Client: A phenylalanine at the very end of the chain marks this site on an SCP2 domain-containing protein from Bacillales.

The target sequence is: MRFARPSTEEVFAMIDAALKHDPAAAKGKEGVYQFDLQGEDGGIFQMIIDENGGRAVKGAEKEPNVILILEADHFKDLVAKELNPTVAFMSGKLKIKGNMGLALKLQTLLNSVNF

The starting nanobody is: QVQLVETGGGLVQPGGSLRLSCTASGFISNLRLMRWVRQAPGKGLEWLSGILIKNGITTYADSVKGRFTISRDNAKNTLYLQMNSLQPDDTAVYFCAAYRPRGGGGGGPNDPREYWGQGTQVTVSS

The predicted pose of the binder on its target:
Amino acid sequence: MRFARPSTEEVFAMIDAALKHDPAAAKGKEGVYQFDLQGEDGGIFQMIIDENGGRAVKGAEKEPNVILILEADHFKDLVAKELNPTVAFMSGKLKIKGNMGLALKLQTLLNSVNF
Amino acid sequence: QVQLVETGGGLVQPGGSLRLSCTASGFISNLRLMRWVRQAPGKGLEWLSGILIKNGITTYADSVKGRFTISRDNAKNTLYLQMNSLQPDDTAVYFCAAYRPRGGGGGGPNDPREYWGQGTQVTVSS
Repeated sequence: MRFARPSTEEVFAMIDAALKHDPAAAKGKEGVYQFDLQGEDGGIFQMIIDENGGRAVKGAEKEPNVILILEADHFKDLVAKELNPTVAFMSGKLKIKGNMGLALKLQTLLNSVNF
Repeated sequence: QVQLVETGGGLVQPGGSLRLSCTASGFISNLRLMRWVRQAPGKGLEWLSGILIKNGITTYADSVKGRFTISRDNAKNTLYLQMNSLQPDDTAVYFCAAYRPRGGGGGGPNDPREYWGQGTQVTVSS
């Protein structure tokens, strides 16, 4: 039985819990970040950040300000700090549509869920 | 190399409770995540709960929120799953799993990111 790493749903549950645990970590990063995760264990997920903090959900609950498109395994590498977001973007592993300013804040935001 | 050993499974009546234990040993200093996963007869793996080692944040699948509680005793390197209000649909083999990232691309292809116990059977039946 092979279970190489946490599922995408599990990772987003951890992100949701972390954002709720420390709402201040999301300050200055308000917006709707959509993750279009491709491949096996992929799916659509959102981080929704407002002035009161953040949460993460499965699906597309709100109109996104920025959409990040990448393989589910690469997303998991980003969260685990095994893949640098700048390197992922420059190598074509990460594609970004919409508000690039919010995309640049993503690394700092994911640091708040540091595994 | 990390070894995980689950204990505490058994037969319980509907509505009952059990506490599962998972003791970690070996090279455990850089584990980042521990979790519980189950496999019911004829079904795939279902993630139940996880705990981040660094800060103790816990997460739960919707199917078990309010009934199951994950916790960890750092001194004993033991992970727990308290299971309450058990029903026949909770019958499964329960696995403990631990995750260790490779760290910045180091470790090579033979350095596993995950470790699993052998599982413990939980049966909920009248």

How do they meet?

Consultant: The binder's CDR1 and CDR2 loops reach that residue, target Phe115, and a nearby helix. Its framework and CDR3 cover the target's N-terminal stretch, and CDR3 also meets target Asp77 and Glu82. All structures and shifts in binding here come from computation, with no measurement to confirm them.

Client: Take Tyr99Leu + Arg102Thr in the binder. Tyr99 lies against target Arg5 and Pro6, and Arg102's backbone hydrogen-bonds to target Glu82.

Consultant: This step is predicted to be damaging. No reliable pose emerges, so losing the aromatic ring is only a possible cause.

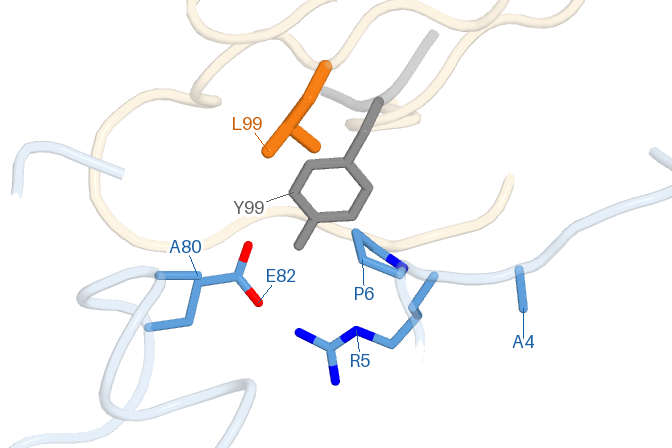
Tyr99Leu, with the old side chain gray, the new one orange, and target Ala4, Arg5, Pro6, Ala80 and Glu82 blue. The close-ups each come from a single predicted structure, whose polar contacts are dashed; the text counts only contacts that most of the models share.

Client: What about Leu52Ile + Pro101Tyr? Leu52 rests on target Phe115, and Pro101 on target Glu82.

Consultant: The pair is predicted to be tolerated, without gain, so the start remains the running best. Both new side chains only graze the target. Binder Leu33 picks up target Phe115 and binder Tyr99 bonds to target Glu82, perhaps offsetting losses that include binder Arg102's backbone bond.

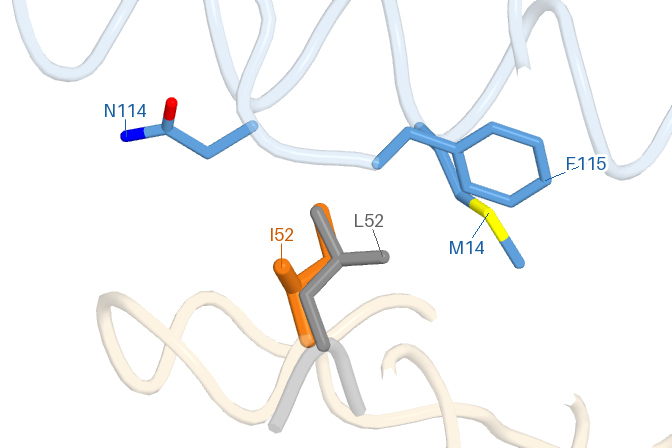
Leu52Ile beside target Met14, Asn114 and Phe115.

Client: And Leu52Tyr + Arg113Lys? Leu52 touches target Phe115, while Arg113 in CDR3 forms salt bridges with target Asp77 and Glu82.

Consultant: That is predicted to be severely damaging. The binder cannot be placed reliably. Tyrosine may crowd the site, or lysine may bridge two acids less well than arginine's broad guanidinium group.

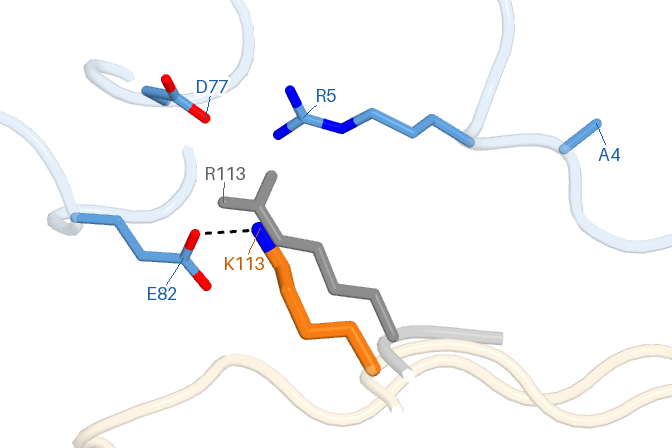
Arg113Lys with target Ala4, Arg5, Asp77 and Glu82.

Client: How does Leu52Val + Gly104Gln fare? Besides the leucine on target Phe115, it changes a CDR3 glycine that brushes target Glu82.

Consultant: It is predicted to be tolerated, and is not kept. Valine still reaches Phe115 and glutamine finds no lasting partner, so the interface seems little altered.

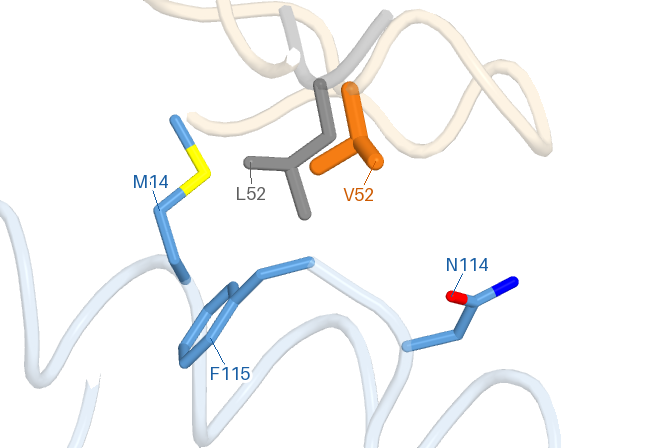
Leu52Val near target Met14, Asn114 and Phe115.

Client: Next is Asn55Thr + Glu114Asp. Asn55 in CDR2 has no stable contact. Glu114 in CDR3 touches target Phe3 and Ala4 and bonds to the backbone of target Ala4 and Arg5.

Consultant: Predicted to be advantageous, this becomes the running best. Thr55 meets target Asn114, and the shorter Asp114 sits against target Ala4 and Arg5. Either the added contact or the shorter acid could be responsible.

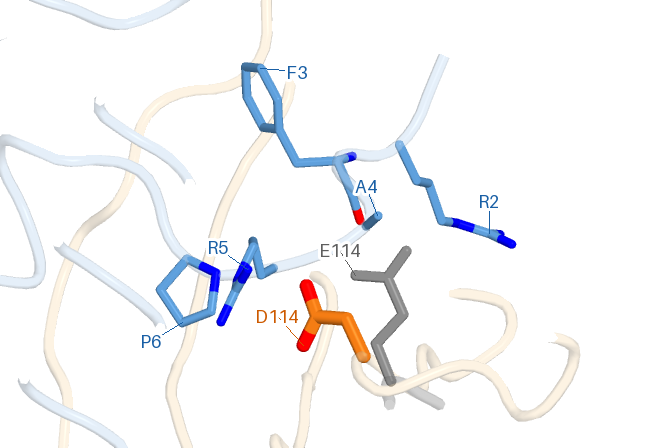
Glu114Asp along target Arg2 through Pro6.

Client: Consider Ile57Asn + Tyr99Gln + Pro101Tyr + Gly103Arg. On the target, Ile57 covers Ala17, Ala18 and His21; Tyr99 meets Arg5, Pro6 and Phe115; Pro101 touches Ala80 and Glu82; and Gly103 skims Glu82.

Consultant: Together they are predicted to be severely damaging, with no dependable pose. Polar amides at 57 and 99 plausibly sacrifice hydrophobic packing, though the swaps cannot be separated.

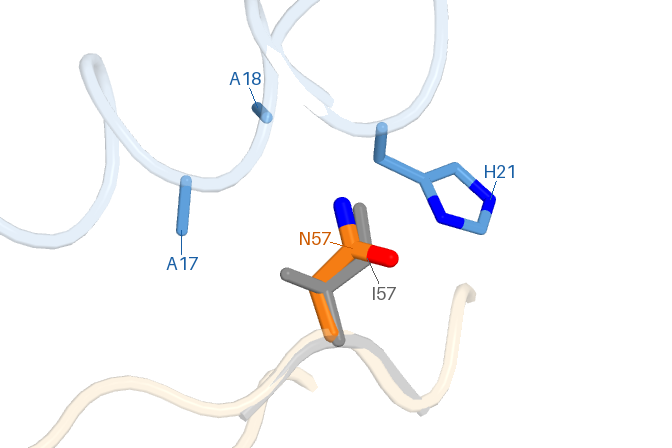
Ile57Asn, overlaid on the earlier design's pose, with target Ala17, Ala18 and His21.

Client: What of Leu52Ile + Tyr99His + Gly104Ser + Asp114Glu? Leu52 now touches target Met14 and Phe115, and Gly104 nothing steadily. Tyr99 and Asp114 sit as just described.

Consultant: This set is predicted to be damaging. Ile52 keeps target Phe115 and Glu114 meets target Phe3 and Arg5, but His99 holds no contact. Losing tyrosine's packing and its hydrogen bond to Arg5 probably contributes.

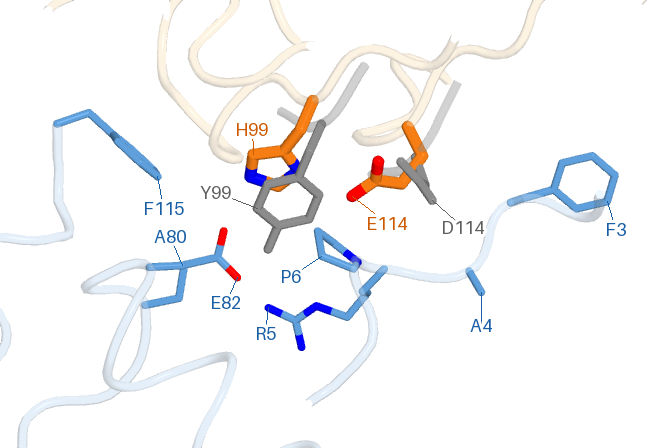
Asp114Glu and Tyr99His with target Phe3 through Pro6, Ala80, Glu82 and Phe115.

Client: Then Arg32Lys + Lys54Glu + Ile57Leu + Gly104Ser? Arg32 in CDR1 lies on target Phe115, bonding to its backbone and that of target Ala80. Ile57 covers the target helix, while Lys54 and Gly104 lack steady partners.

Consultant: The combination is predicted to be strongly advantageous and is carried forward. Lys32 keeps target Phe115, Leu57 rests on target Ala18 and His21, and Glu54 and Ser104 graze target Asn114 and Lys81, respectively. Binder Trp47 adds target Glu9. These modest changes don't explain so large a gain.

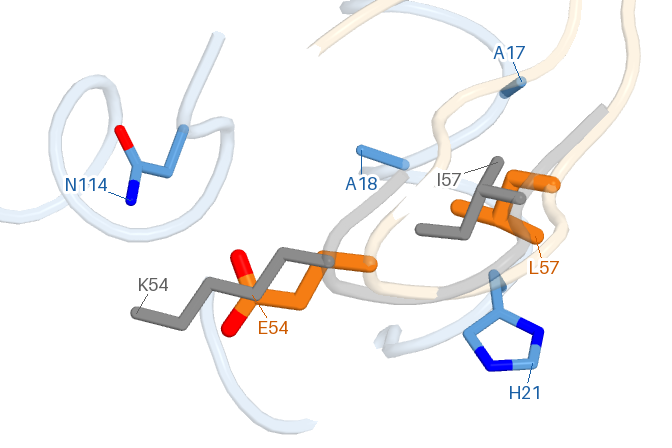
Ile57Leu and Lys54Glu with target Ala17, Ala18, His21 and Asn114.

Client: How about Leu52Asn + Glu54Lys? Leu52 sits against target Met14 and Phe115, and Glu54 just reaches target Asn114.

Consultant: This step is predicted to be advantageous, giving a new running best. Asn52 keeps Met14 and hydrogen-bonds to the backbone of target Val113 and Asn114, while Lys54 remains peripheral. An amide satisfying exposed backbone groups is the likelier explanation.

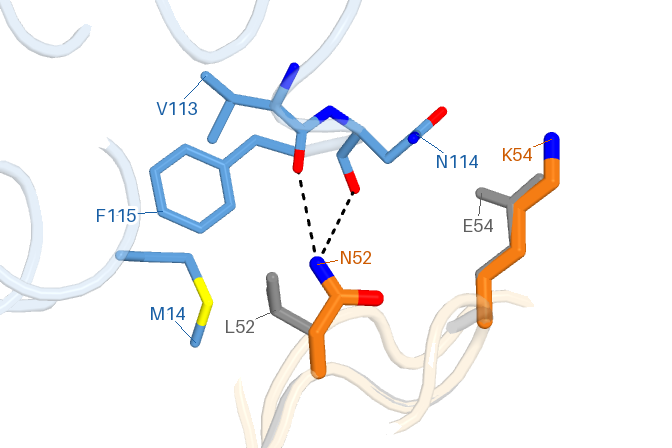
Leu52Asn and Glu54Lys with target Met14, Val113, Asn114 and Phe115.

Client: And Leu33Ile + Arg113Met? Leu33 touches target Pro6. Arg113 bridges the two target acids and lies against the like-charged target Arg5.

Consultant: The effect is predicted to be severely damaging. Ile33 shifts to target Met14, and Met113 only skims target Arg5 and Glu82. Losing the salt bridges probably outweighs any relief from repulsion.

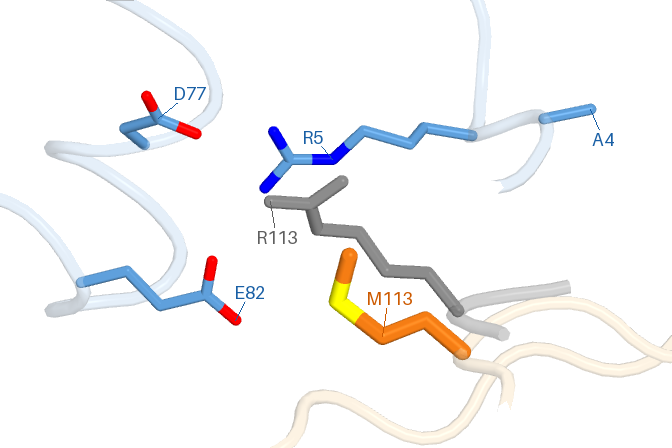
Arg113Met among target Ala4, Arg5, Asp77 and Glu82.

Client: What happens with Tyr99Val + Arg102Asn? Tyr99 rests on target Pro6, and Arg102's backbone bonds to target Glu82.

Consultant: These swaps are predicted to be severely damaging. There is no trustworthy pose, but valine may be too short to replace a ring lying on proline.

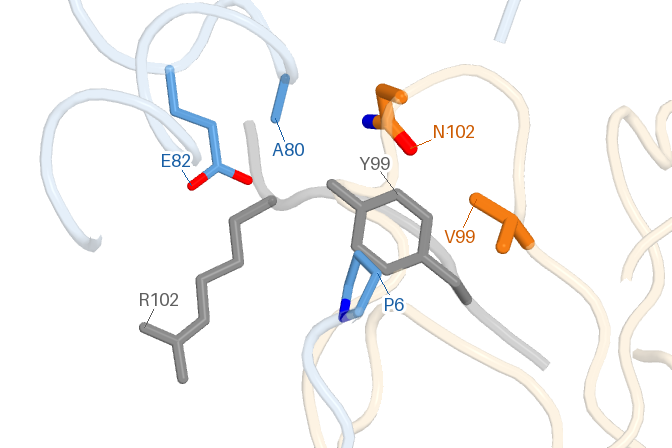
Tyr99Val and Arg102Asn with target Pro6, Ala80 and Glu82.

Client: Take Pro101Tyr + Asp114Glu. Pro101 contacts target Glu82, and Asp114 target Ala4 and Arg5.

Consultant: Here the result is predicted to be severely damaging, with no settled pose to explain it. Tyr101 alongside Glu114 was tolerated earlier, so the surrounding sequence seems to matter.

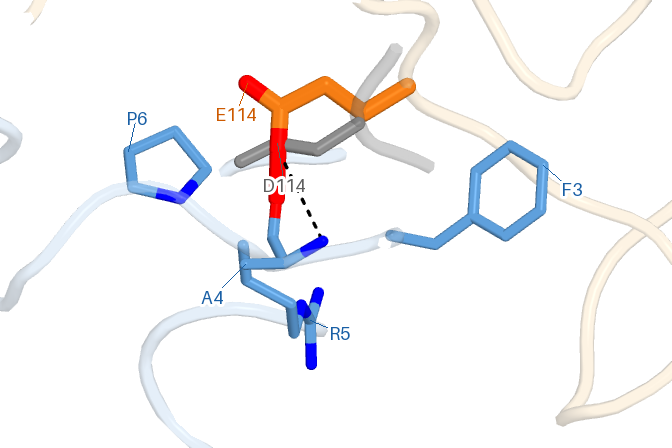
Asp114Glu beside target Phe3, Ala4, Arg5 and Pro6.

Client: What about Leu33Met + Asp111Glu? Leu33 sits on target Pro6, and Asp111 in CDR3 has no regular partner.

Consultant: The pair is predicted to be advantageous and joins the running best. Met33 spans target Pro6 and Phe115 while Glu111 stays unengaged, suggesting that methionine's flexible reach helps. In the binder framework, Val37 gains target Phe3 and Trp47 bonds to target Glu10.

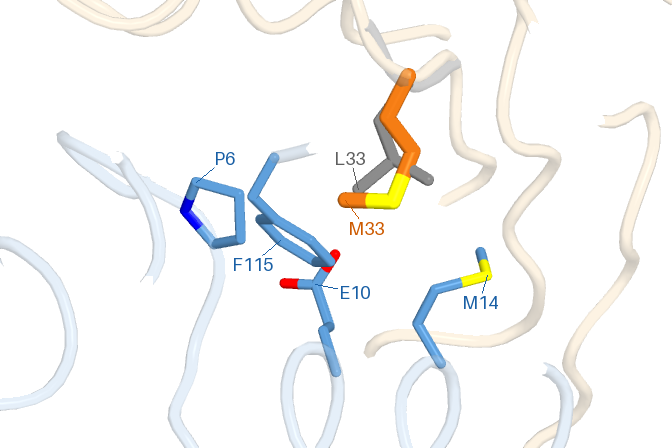
Leu33Met with target Pro6, Glu10, Met14 and Phe115.

Client: And Asn52His + Leu57Ser + Arg102Lys + Arg113Glu? Asn52 bonds to the target's C-terminal backbone, Leu57 covers its helix, Arg102 bonds to its Glu82, and Arg113 bridges its Asp77 and Glu82.

Consultant: That set is predicted to be severely damaging and yields no reliable placement. Glutamate facing two acids should be repelled, and serine offers the helix little surface, but neither effect is isolated.

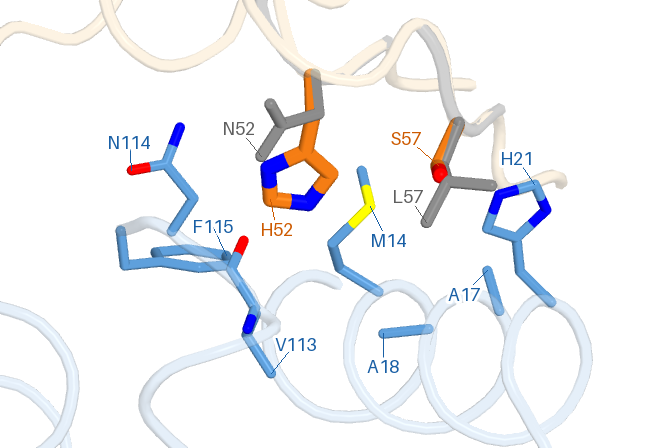
Asn52His and Leu57Ser, overlaid on the earlier design's pose, with target Met14, Ala17, Ala18, His21 and Val113 through Phe115.

Client: Suppose those same arginines, facing the target acids, change by Arg102Tyr + Arg113Lys?

Consultant: This is predicted to be severely damaging. Tyr102 keeps the backbone bond and leans on target Glu82, but Lys113 forms neither salt bridge. Positive charge alone appears insufficient.

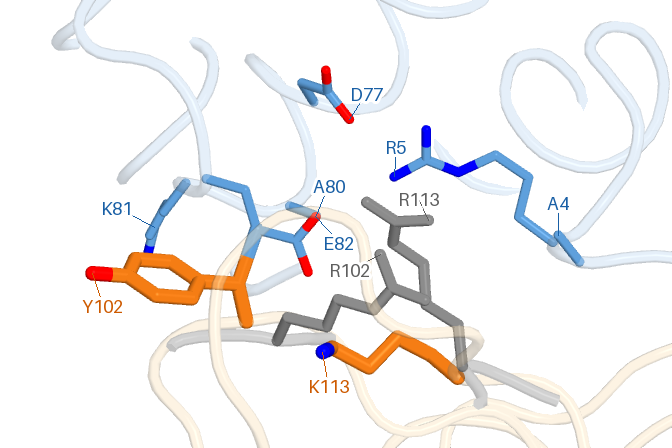
Arg113Lys and Arg102Tyr with target Ala4, Arg5, Asp77, Ala80, Lys81 and Glu82.

Client: How does Met33Leu + Arg102Leu do? Met33 spans target Pro6 and Phe115, and Arg102 has its backbone bond to target Glu82.

Consultant: It is predicted to be severely damaging. Leu102 retains that bond, but Leu33 trades both partners for target Met14, and binder Asn52 loses its hydrogen bonds. A loosened hold on the target's tail, or less positive charge near Glu82, could be the cause.

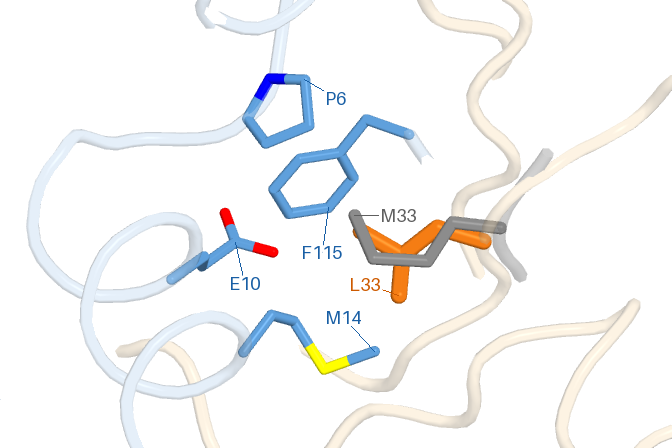
Met33Leu with target Pro6, Glu10, Met14 and Phe115.

Client: Which design comes out best overall?

Consultant: The one carrying Arg32Lys + Leu33Met + Leu52Asn + Asn55Thr + Ile57Leu + Gly104Ser + Asp111Glu + Glu114Asp, which is predicted to bind far better than the start.

Its sequence is: QVQLVETGGGLVQPGGSLRLSCTASGFISNLKMMRWVRQAPGKGLEWLSGINIKTGLTTYADSVKGRFTISRDNAKNTLYLQMNSLQPDDTAVYFCAAYRPRGSGGGGPNEPRDYWGQGTQVTVSS

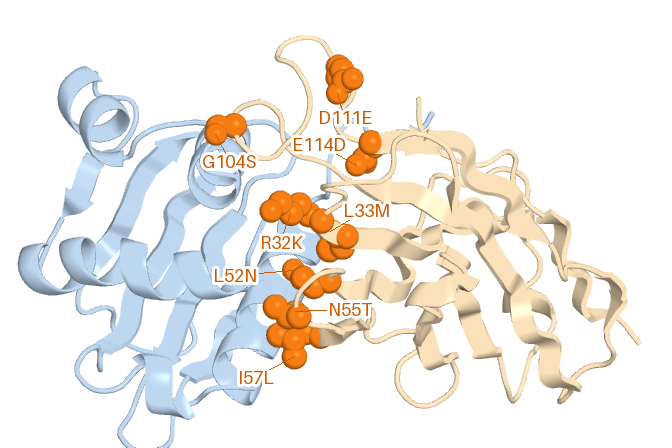
The whole final complex, with the target pale blue, the binder pale orange and side chains that differ from the start as orange spheres.

Client: So what does this target want from a binder?

Consultant: Since swaps always came in groups, individual preferences are inferences. Around the target's tail, the predictions favor a long, flexible hydrophobe at binder position 33 and a small hydrogen-bonding amide at 52. They favor leucine at 57 against the target helix, binder Arg35 and Trp47 at target Glu10, and binder Val37, Leu45 and Trp116 around target Phe3.

In CDR3, they favor tyrosine at 99 over target Pro6, the shorter acid at 114 beside target Arg5, and arginine at 113 bridging target Asp77 and Glu82. They argue against replacing binder Tyr99, Arg113 or Arg102. Every step that did so is predicted to be damaging, although Arg102's backbone contact leaves the role of its side chain unexplained.